Mutating a nanobody against steroid Delta-isomerase

The target is a bacterial steroid Delta-isomerase.

Target sequence: MTTPALDAWHDLVRRRDASALDDMLADDCVFHSPIVHTPQRGKALSKLYLTGAILLLGGEDFHYVREIVGERDAMLEFRAVVDGIEVNGVDIVRWNDAGKIVDFKVMVRPLKAIHLLHAKMAAQLEKMKALA

Starting nanobody, numbered sequentially rather than by an antibody scheme: QVQLQESGGGLVQAGGSLRLSCVASGRSFSDLTMVWFRQAPGKERKFVAAIVWSLTSYAESVKGRFTISRDNAKNTVHLQMNSLKPEDTAVYYCHSQRIFGPDEYWGKGTQVTVSS

The two are predicted to dock like this:
């Protein structure tokens, strides 16, 4: 089973083109980082975090390995290699009746991947702040 | 530690305008996200508008009518609300969190009442 929201997400990931996020995220979308406890509320902050994630994880080694798709939710397990460290995680996505993503949660293993992503996301957000 | 104080609420007739302000105390205001939420009686708290650095987003129900802006020199975020409708009646809450970090803060809210 596929949906327009999930199809659009896969197209975005394949193209590594974060510019499509603005049309895909609901205005009240919430992003849940694998590292920062507090949810990132609203499209602006969710888009910022997801753009950073695409830039960090979107190399040739990124791919989905298992997908569980429900009516309004999907769990998309991924693998990637970042700086020689294997990252294994899951994107947990929910969309609304209009097909807009309203909730996006990322969970990651192992611990060393979490530490690497923490440092790289902090640096990436500083780069993006300088361009904003 | 950040404290948030809203102001500018009140009673206004439909079609009118109000400007809400939220003053944040503390350092590094520019690294805070600033978000307005609203809660109508008996309803869940709902997102209205957000500003992250210079990036803005709006709930569909307020696009074109509300504008969020920030003044980093005064540690203040504003919500300009034009063309107000009775359904905009709610307590409006200022919310903030560090862009990268666990801290989040809520104001105590300001009442906006739009009469027909």
């Amino acid at each position: 089973m596929t949906t327009p929201a999930l199809d659009a997400w896969h197209d975005l990931v394949r193209r590594r083109d974060a510019s499509a996020l603005d049309d895909m995220l609901a205005d009240d979308c919430v992003f849940h980082s694998p590292i920062v406890h507090t949810p990132q509320r609203g499209k602006a902050l969710s888009k910022l975090y997801l753009t950073g994630a695409i830039l960090l994880l979107g190399g040739e080694d990124f791919h989905y390995v298992r997908e569980i798709v429900g009516e309004r939710d999907a769990m998309l397990e991924f693998r990637a290699v970042v700086d020689g460290i294997e990252v294994n995680g899951v994107d947990i996505v929910r969309w609304n009746d209009a097909g807009k993503i309203v909730d996006f949660k990322v969970m990651v293993r192992p611990l060393k991947a979490i530490h690497l992503l923490h440092a790289k996301m902090a640096a990436q957000l500083e780069k993006m702040k300088a361009l904003a | 530690q950040v404290q948030l104080q809203e102001s500018g609420g009140g009673l206004v007739q439909a079609g009118g305008s109000l400007r809400l302000s939220c003053v944040a105390s503390g350092r590094s205001f520019s690294d805070l996200t600033m978000v307005w939420f609203r809660q109508a009686p008996g309803k869940e708290r709902k997102f209205v508008a957000a500003i992250v650095w210079s990036l803005t987003s709006y709930a569909e129900s307020v696009k074109g009518r509300f504008t969020i802006s920030r003044d980093n020199a005064k540690n203040t975020v504003h919500l300009q609300m034009n063309s107000l409708k009775p359904e905009d009646t709610a307590v409006y809450y200022c919310h903030s969190q560090r862009i990268f970090g666990p801290d989040e803060y809520w104001g105590k809210g300001t009442q906006v009442t739009v009469s027909s």

Every structure and binding outcome here was computed rather than measured.

1. With W53Y in CDR2, the nanobody was predicted to bind far more weakly. Its tryptophan had rested against target helix residues L48, M128, K129 and A132, whereas the variant could not be placed reliably. The smaller ring probably covered too little of that largely nonpolar surface.

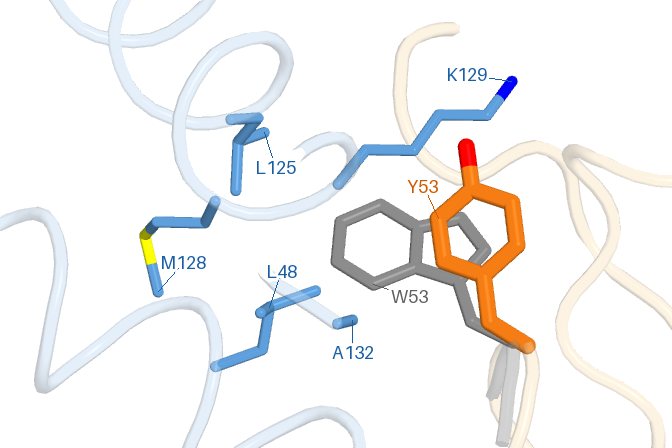
W53Y laid onto the earlier pose near target L48, M128, K129 and A132, with the old side chain gray, the new one orange and target residues blue. Only one of the repeated predictions is pictured each time, with dashes for its possible hydrogen bonds; the discussion ignores those that don't recur across predictions.

2. The binder bearing F100L in CDR3 far outperformed the starting design in the prediction and became the best design so far. Leucine kept phenylalanine's contacts with target Y49, M121, A122 and L125 but gave up V36 and H118. A backbone hydrogen bond to Y49 moved from binder I99 to L100. An aliphatic side chain may have let the loop settle more comfortably into this hydrophobic site.

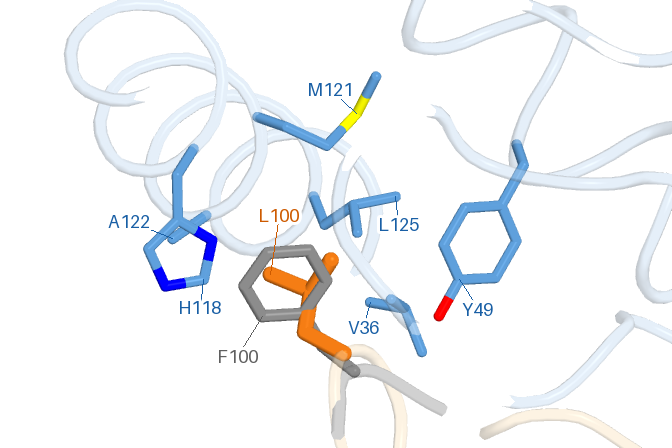
F100L among target V36, Y49, H118, M121, A122 and L125.

3. Carrying G101Y in CDR3, the binder was expected to bind less strongly. Glycine had only grazed target V36, while tyrosine reached H118, and new hydrogen bonds joined binder Q97 to target Q40 and the binder's L100 backbone to H118. These gains did not explain the decline; perhaps the loop needed glycine's backbone freedom.

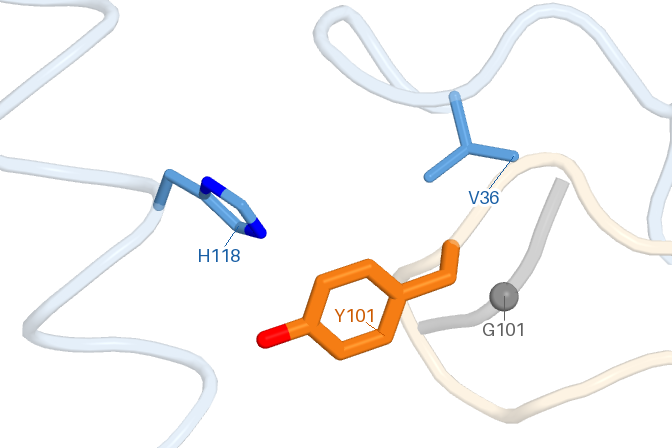
G101Y with target V36 and H118.

4. The computed verdict on S57D/L100M was stabilizing, and both mutations were carried forward. In CDR2, serine had simply touched target A44. Aspartate kept that contact and added a hydrogen bond to the A44 backbone and a salt bridge to K47, despite approaching the like-charged D22. Methionine reproduced leucine's contacts in CDR3. The salt bridge was a plausible source of the gain, but neither mutation was tested alone.

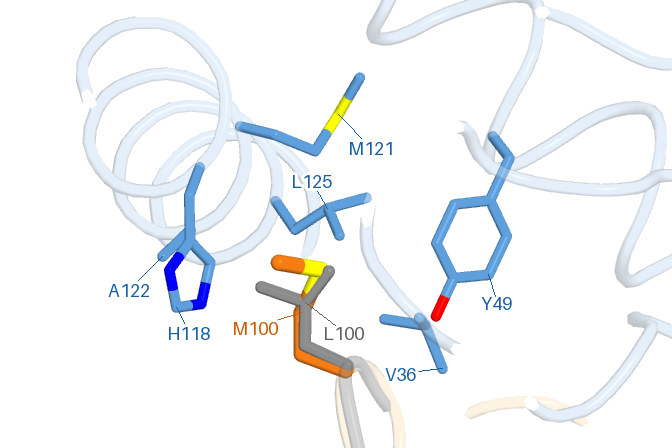
L100M among target V36, Y49, H118, M121, A122 and L125.

5. With S54L/P102L, binding was likely to be poorer. Binder position 54, in CDR2, only brushed target A132 as either residue. In CDR3, L102 retained the backbone hydrogen bond to target T38 and added contact with V36. The contacts offered no explanation, though an exposed leucine or the loss of proline's rigidity could have been costly.

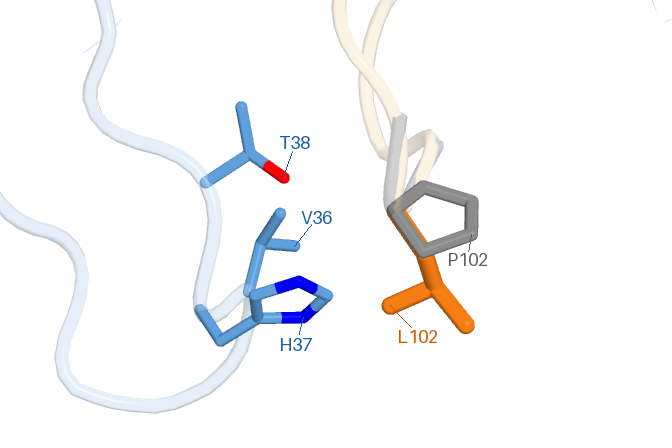
P102L beside target V36, H37 and T38.

6. Editing the binder by D31W/W53D was predicted to weaken binding greatly. No dependable complex emerged. The pair removed the CDR1 aspartate that formed a salt bridge with target K129 and put a small, charged group where tryptophan had covered L48 and M128. Either change could have done the damage.

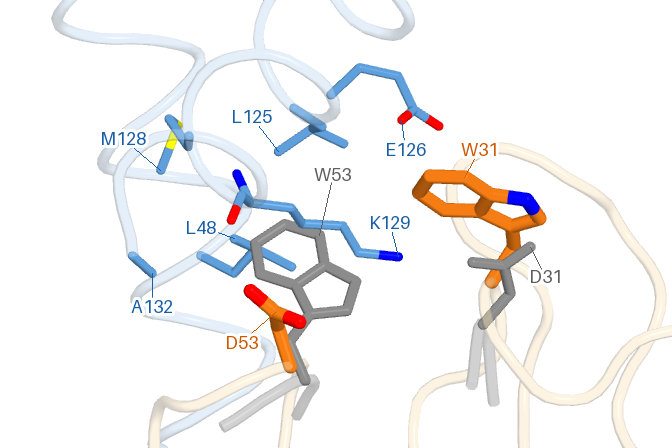
D31W/W53D near target L48, L125, M128, K129 and A132.

7. The binder bearing W53Y, now on the S57D/L100M background, fell far below the best design so far in the prediction. This time there was a pose to inspect: tyrosine held target L48 and K129 but no longer reached M128 or A132. Nearby, binder V52 gained contact with target A44 and binder S54 replaced L55 against A132, while binder A59 left target D27. The larger indole seemed necessary to span the site.

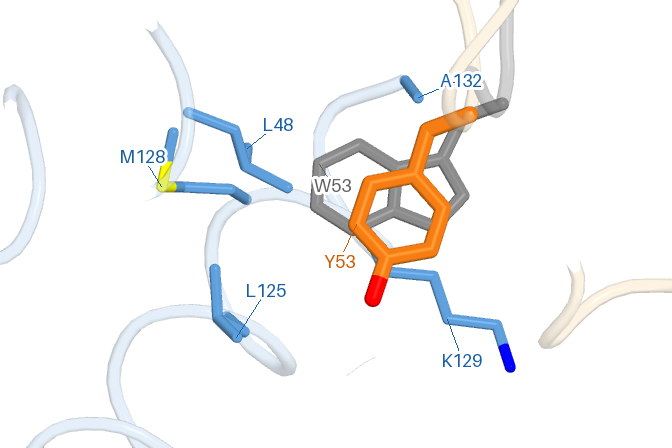
W53Y with target L48, L125, M128, K129 and A132.

8. Bearing T33I in CDR1, the nanobody was modelled as a much weaker binder. Isoleucine met target L45 just as threonine had, but the binder lost its D57 salt bridge to K47, its Q97 hydrogen bond to the P39 backbone and its M100 side-chain contact with Y49. The extra bulk may have nudged the whole interface out of register.

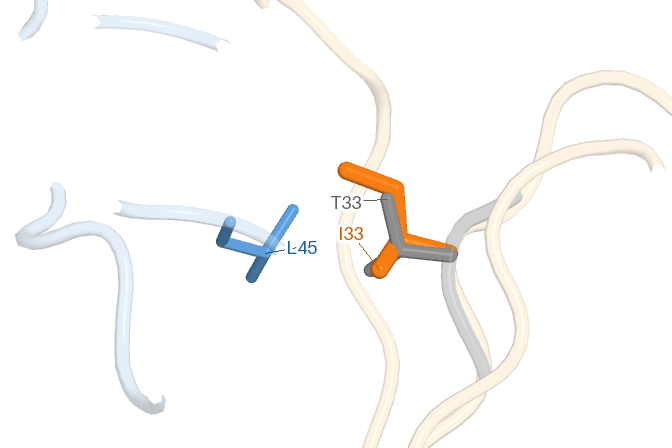
T33I beside target L45.

9. T33L/P102A was computed to be strongly destabilizing for binding. Binder L33 still touched target L45, and A102 kept the backbone hydrogen bond to T38. Elsewhere, the backbone bond to target Y49 shifted from binder M100 to I99, and binder A59 lost target D27. Crowding at 33 would fit the previous trial, but a loop loosened by losing proline could also have contributed.

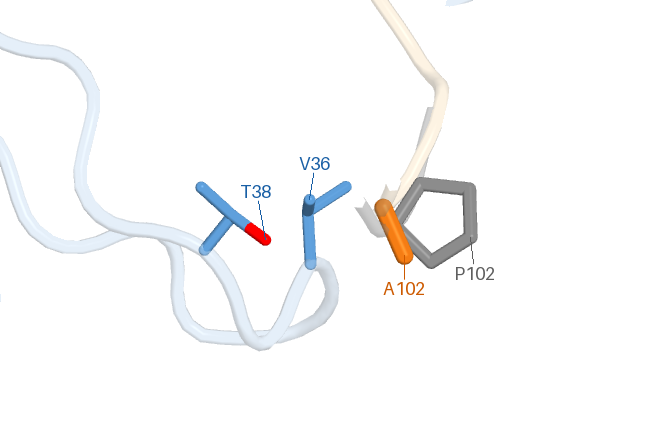
P102A with target V36 and T38.

10. When E104Y was made in CDR3, expected binding was far poorer. Tyrosine preserved the contact with target T38 but could not replace glutamate's salt bridge to R41. Although binder Q97 gained contact with T38, the binder's D57 also lost its bridge to K47, and its A59 left D27. The charge pair with R41 probably helped to orient the nanobody as a whole.

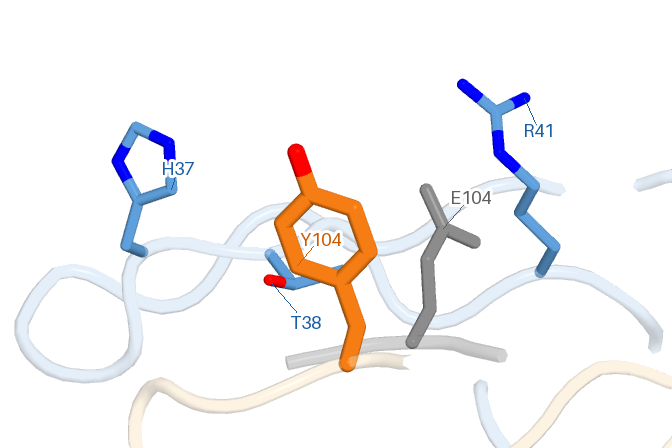
E104Y near target H37, T38 and R41.

11. Changed by D57I in CDR2, the binder was predicted to hold the target much less strongly. The model found no convincing arrangement for the complex. Isoleucine could supply neither aspartate's salt bridge to target K47 nor its hydrogen bond to the A44 backbone, and a branched hydrocarbon was presumably ill suited to these charged surroundings.

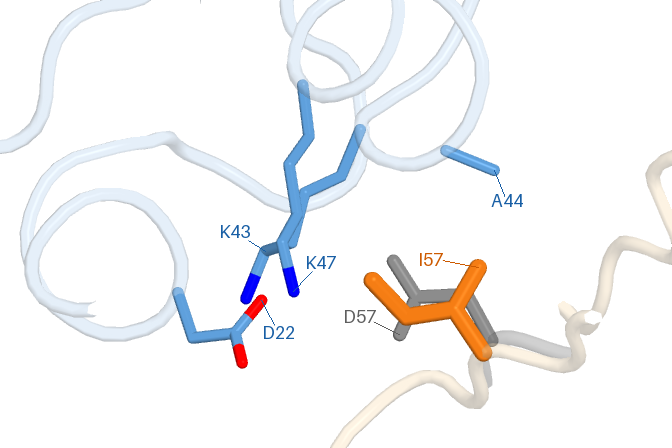
D57I near target D22, K43, A44 and K47.

12. The variant bearing V52A in CDR2 underperformed the best design so far by a wide predicted margin. Valine had made only glancing contact with target A44, L45 and L48, yet the alanine variant had no trustworthy pose. Such light contacts hardly accounted for that, so valine may have been supporting the loop that presents binder W53.

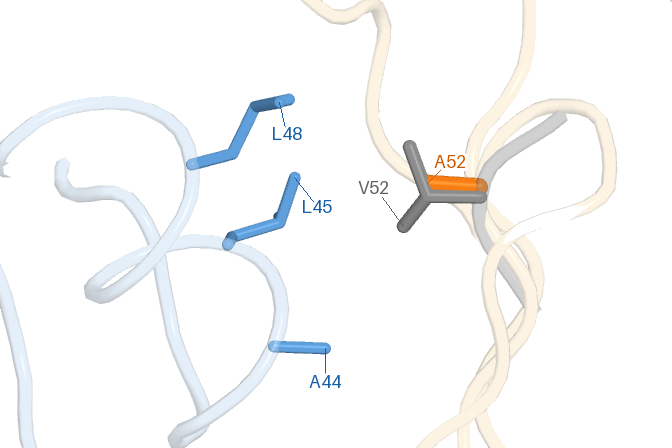
V52A near target A44, L45 and L48.

13. Carrying T33Y/A59K, the binder was expected to bind less strongly. Its Y33 stayed against target L45 and added a hydrogen bond to the R41 backbone. In CDR2, K59 scarcely met target D27, which alanine had contacted, and the opposite charges formed no salt bridge. The bridges from binder D31 to target K129 and binder D57 to target K47 disappeared, plausibly outweighing the new bond, though the mutations' effects could not be separated.

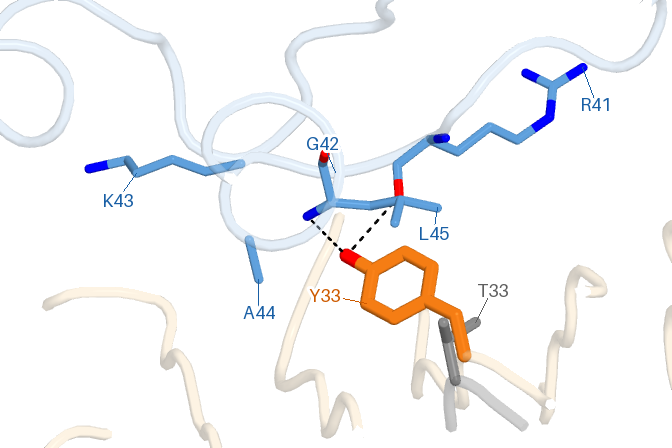
T33Y with target R41, G42, K43, A44 and L45.

14. The computed effect of A50T in CDR2 was strongly destabilizing. Threonine pressed against target A44, which alanine had only skimmed, while binder A59 lost contact with target D27. That small exchange did not obviously explain so large a drop, but there may have been room only for a methyl group opposite this helix.

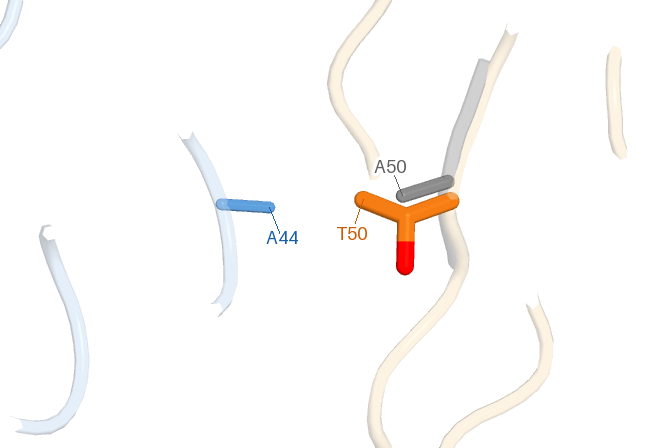
A50T beside target A44.

15. With V52Y, binding was likely to be poorer. Tyrosine made fuller contact with target A44 and L48, and binder Q97 gained L45. However, binder M100 lost target M121 and ceded its backbone hydrogen bond with Y49 to binder I99. Filling space at CDR2 apparently came at the expense of the fit in CDR3.

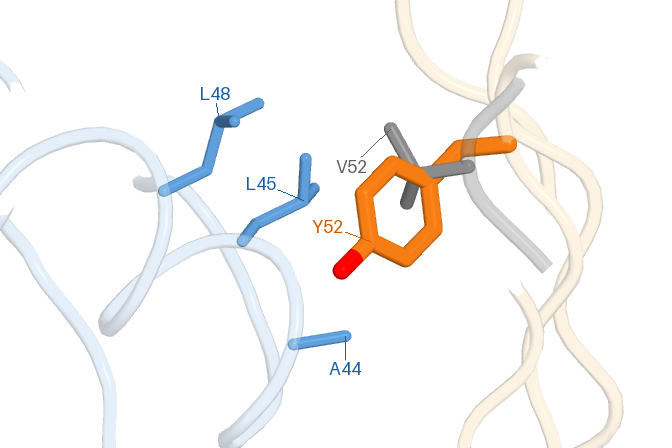
V52Y with target A44, L45 and L48.

16. After the mutation W53R, the nanobody was predicted to bind far more weakly. It could not be positioned with any assurance. Arginine is long, but lacks the broad ring that had covered target L48, M128 and A132, and it would bring positive charge near K129. As with the other replacements, losing the indole surface was the likeliest cause.

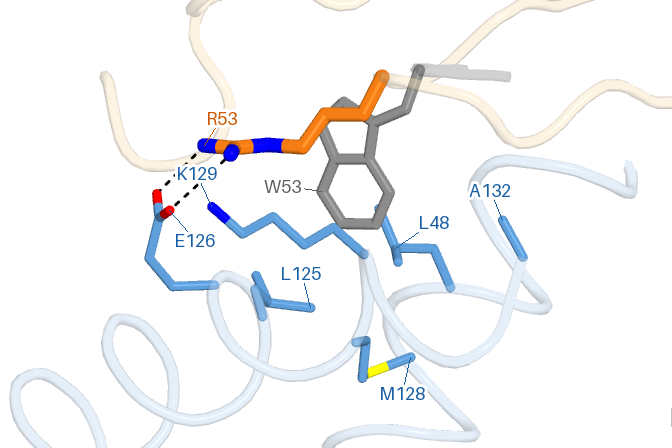
W53R near target L48, L125, M128, K129 and A132.

17. The binder bearing D57E outperformed the best design so far in the prediction and took its place. Glutamate gave up the hydrogen bond to the target's A44 backbone but lay against K43 and A44 and formed salt bridges with both K43 and K47, though still near D22. Binder framework residue K46 also gained a bridge to target D28, and binder E104 settled against R41. The extra methylene probably let the carboxylate reach both lysines.

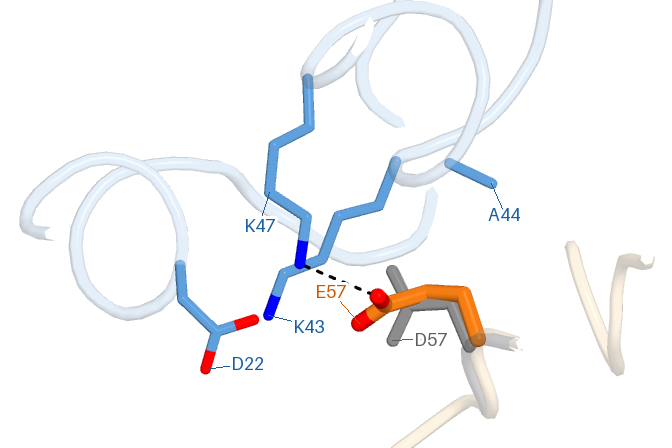
D57E among target D22, K43, A44 and K47.

18. Bearing V52L, the binder was modelled as binding less strongly. Leucine sat against target L48, where valine had only lightly touched L45 and L48, but the nanobody adopted a different pose. With smaller and larger replacements all faring worse, valine's compact, branched shape seemed to suit the loop.

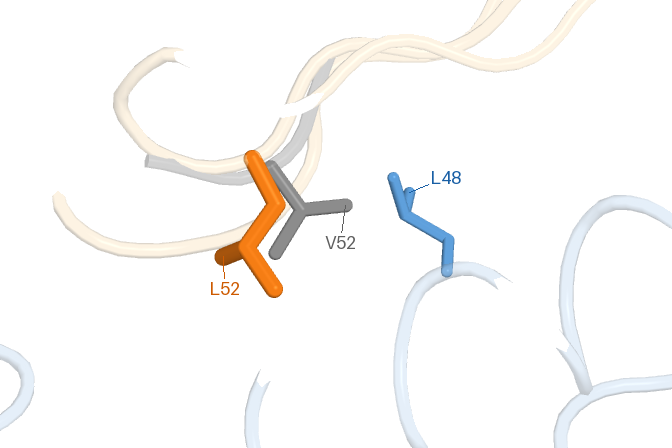
V52L beside target L48, with the earlier binder laid onto the new pose.

The best design overall came from trial 17 and differed from the start by S57E/F100M. It had a confidently modelled interface and was predicted to bind far better than the starting nanobody.

Final sequence: QVQLQESGGGLVQAGGSLRLSCVASGRSFSDLTMVWFRQAPGKERKFVAAIVWSLTEYAESVKGRFTISRDNAKNTVHLQMNSLKPEDTAVYYCHSQRIMGPDEYWGKGTQVTVSS

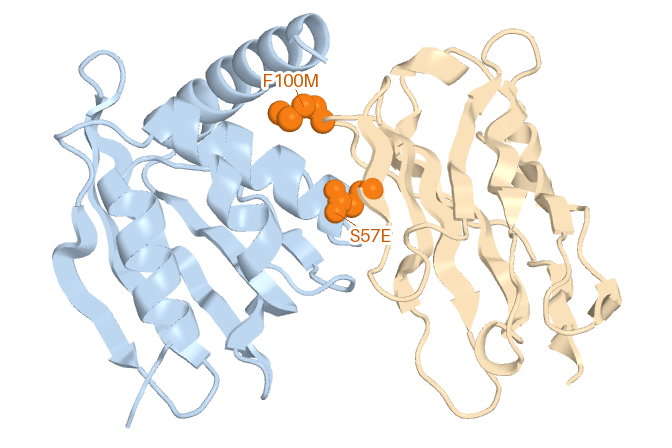
The final complex, with the target pale blue, the binder pale orange and the S57E/F100M side chains as orange spheres.

The predictions favored a binder that filled the target's hydrophobic sites and paired with the charges around them. Binder position 53 needed tryptophan to span target L48, M128, K129 and A132. At binder position 100, facing target Y49, M121, A122 and L125, leucine did much better than phenylalanine, and methionine served in the final design, although it was never compared with leucine in isolation.

Acidic side chains were favored at binder 57, where glutamate reached target K43 and K47, and at binder 104, opposite target R41. The final model also paired binder D31 with target K129 and binder K46 with target D28, while CDR3 hydrogen bonded to target T38, P39 and Y49.

The predictions argued against replacing binder W53, putting uncharged bulk at 57 or 104, enlarging T33, A50 or G101, or resizing V52. Keeping P102 also looked prudent, though it was only changed alongside other mutations. Extra local contact often accompanied weaker predicted binding, so a larger side chain had to be judged by what it did to the rest of the interface.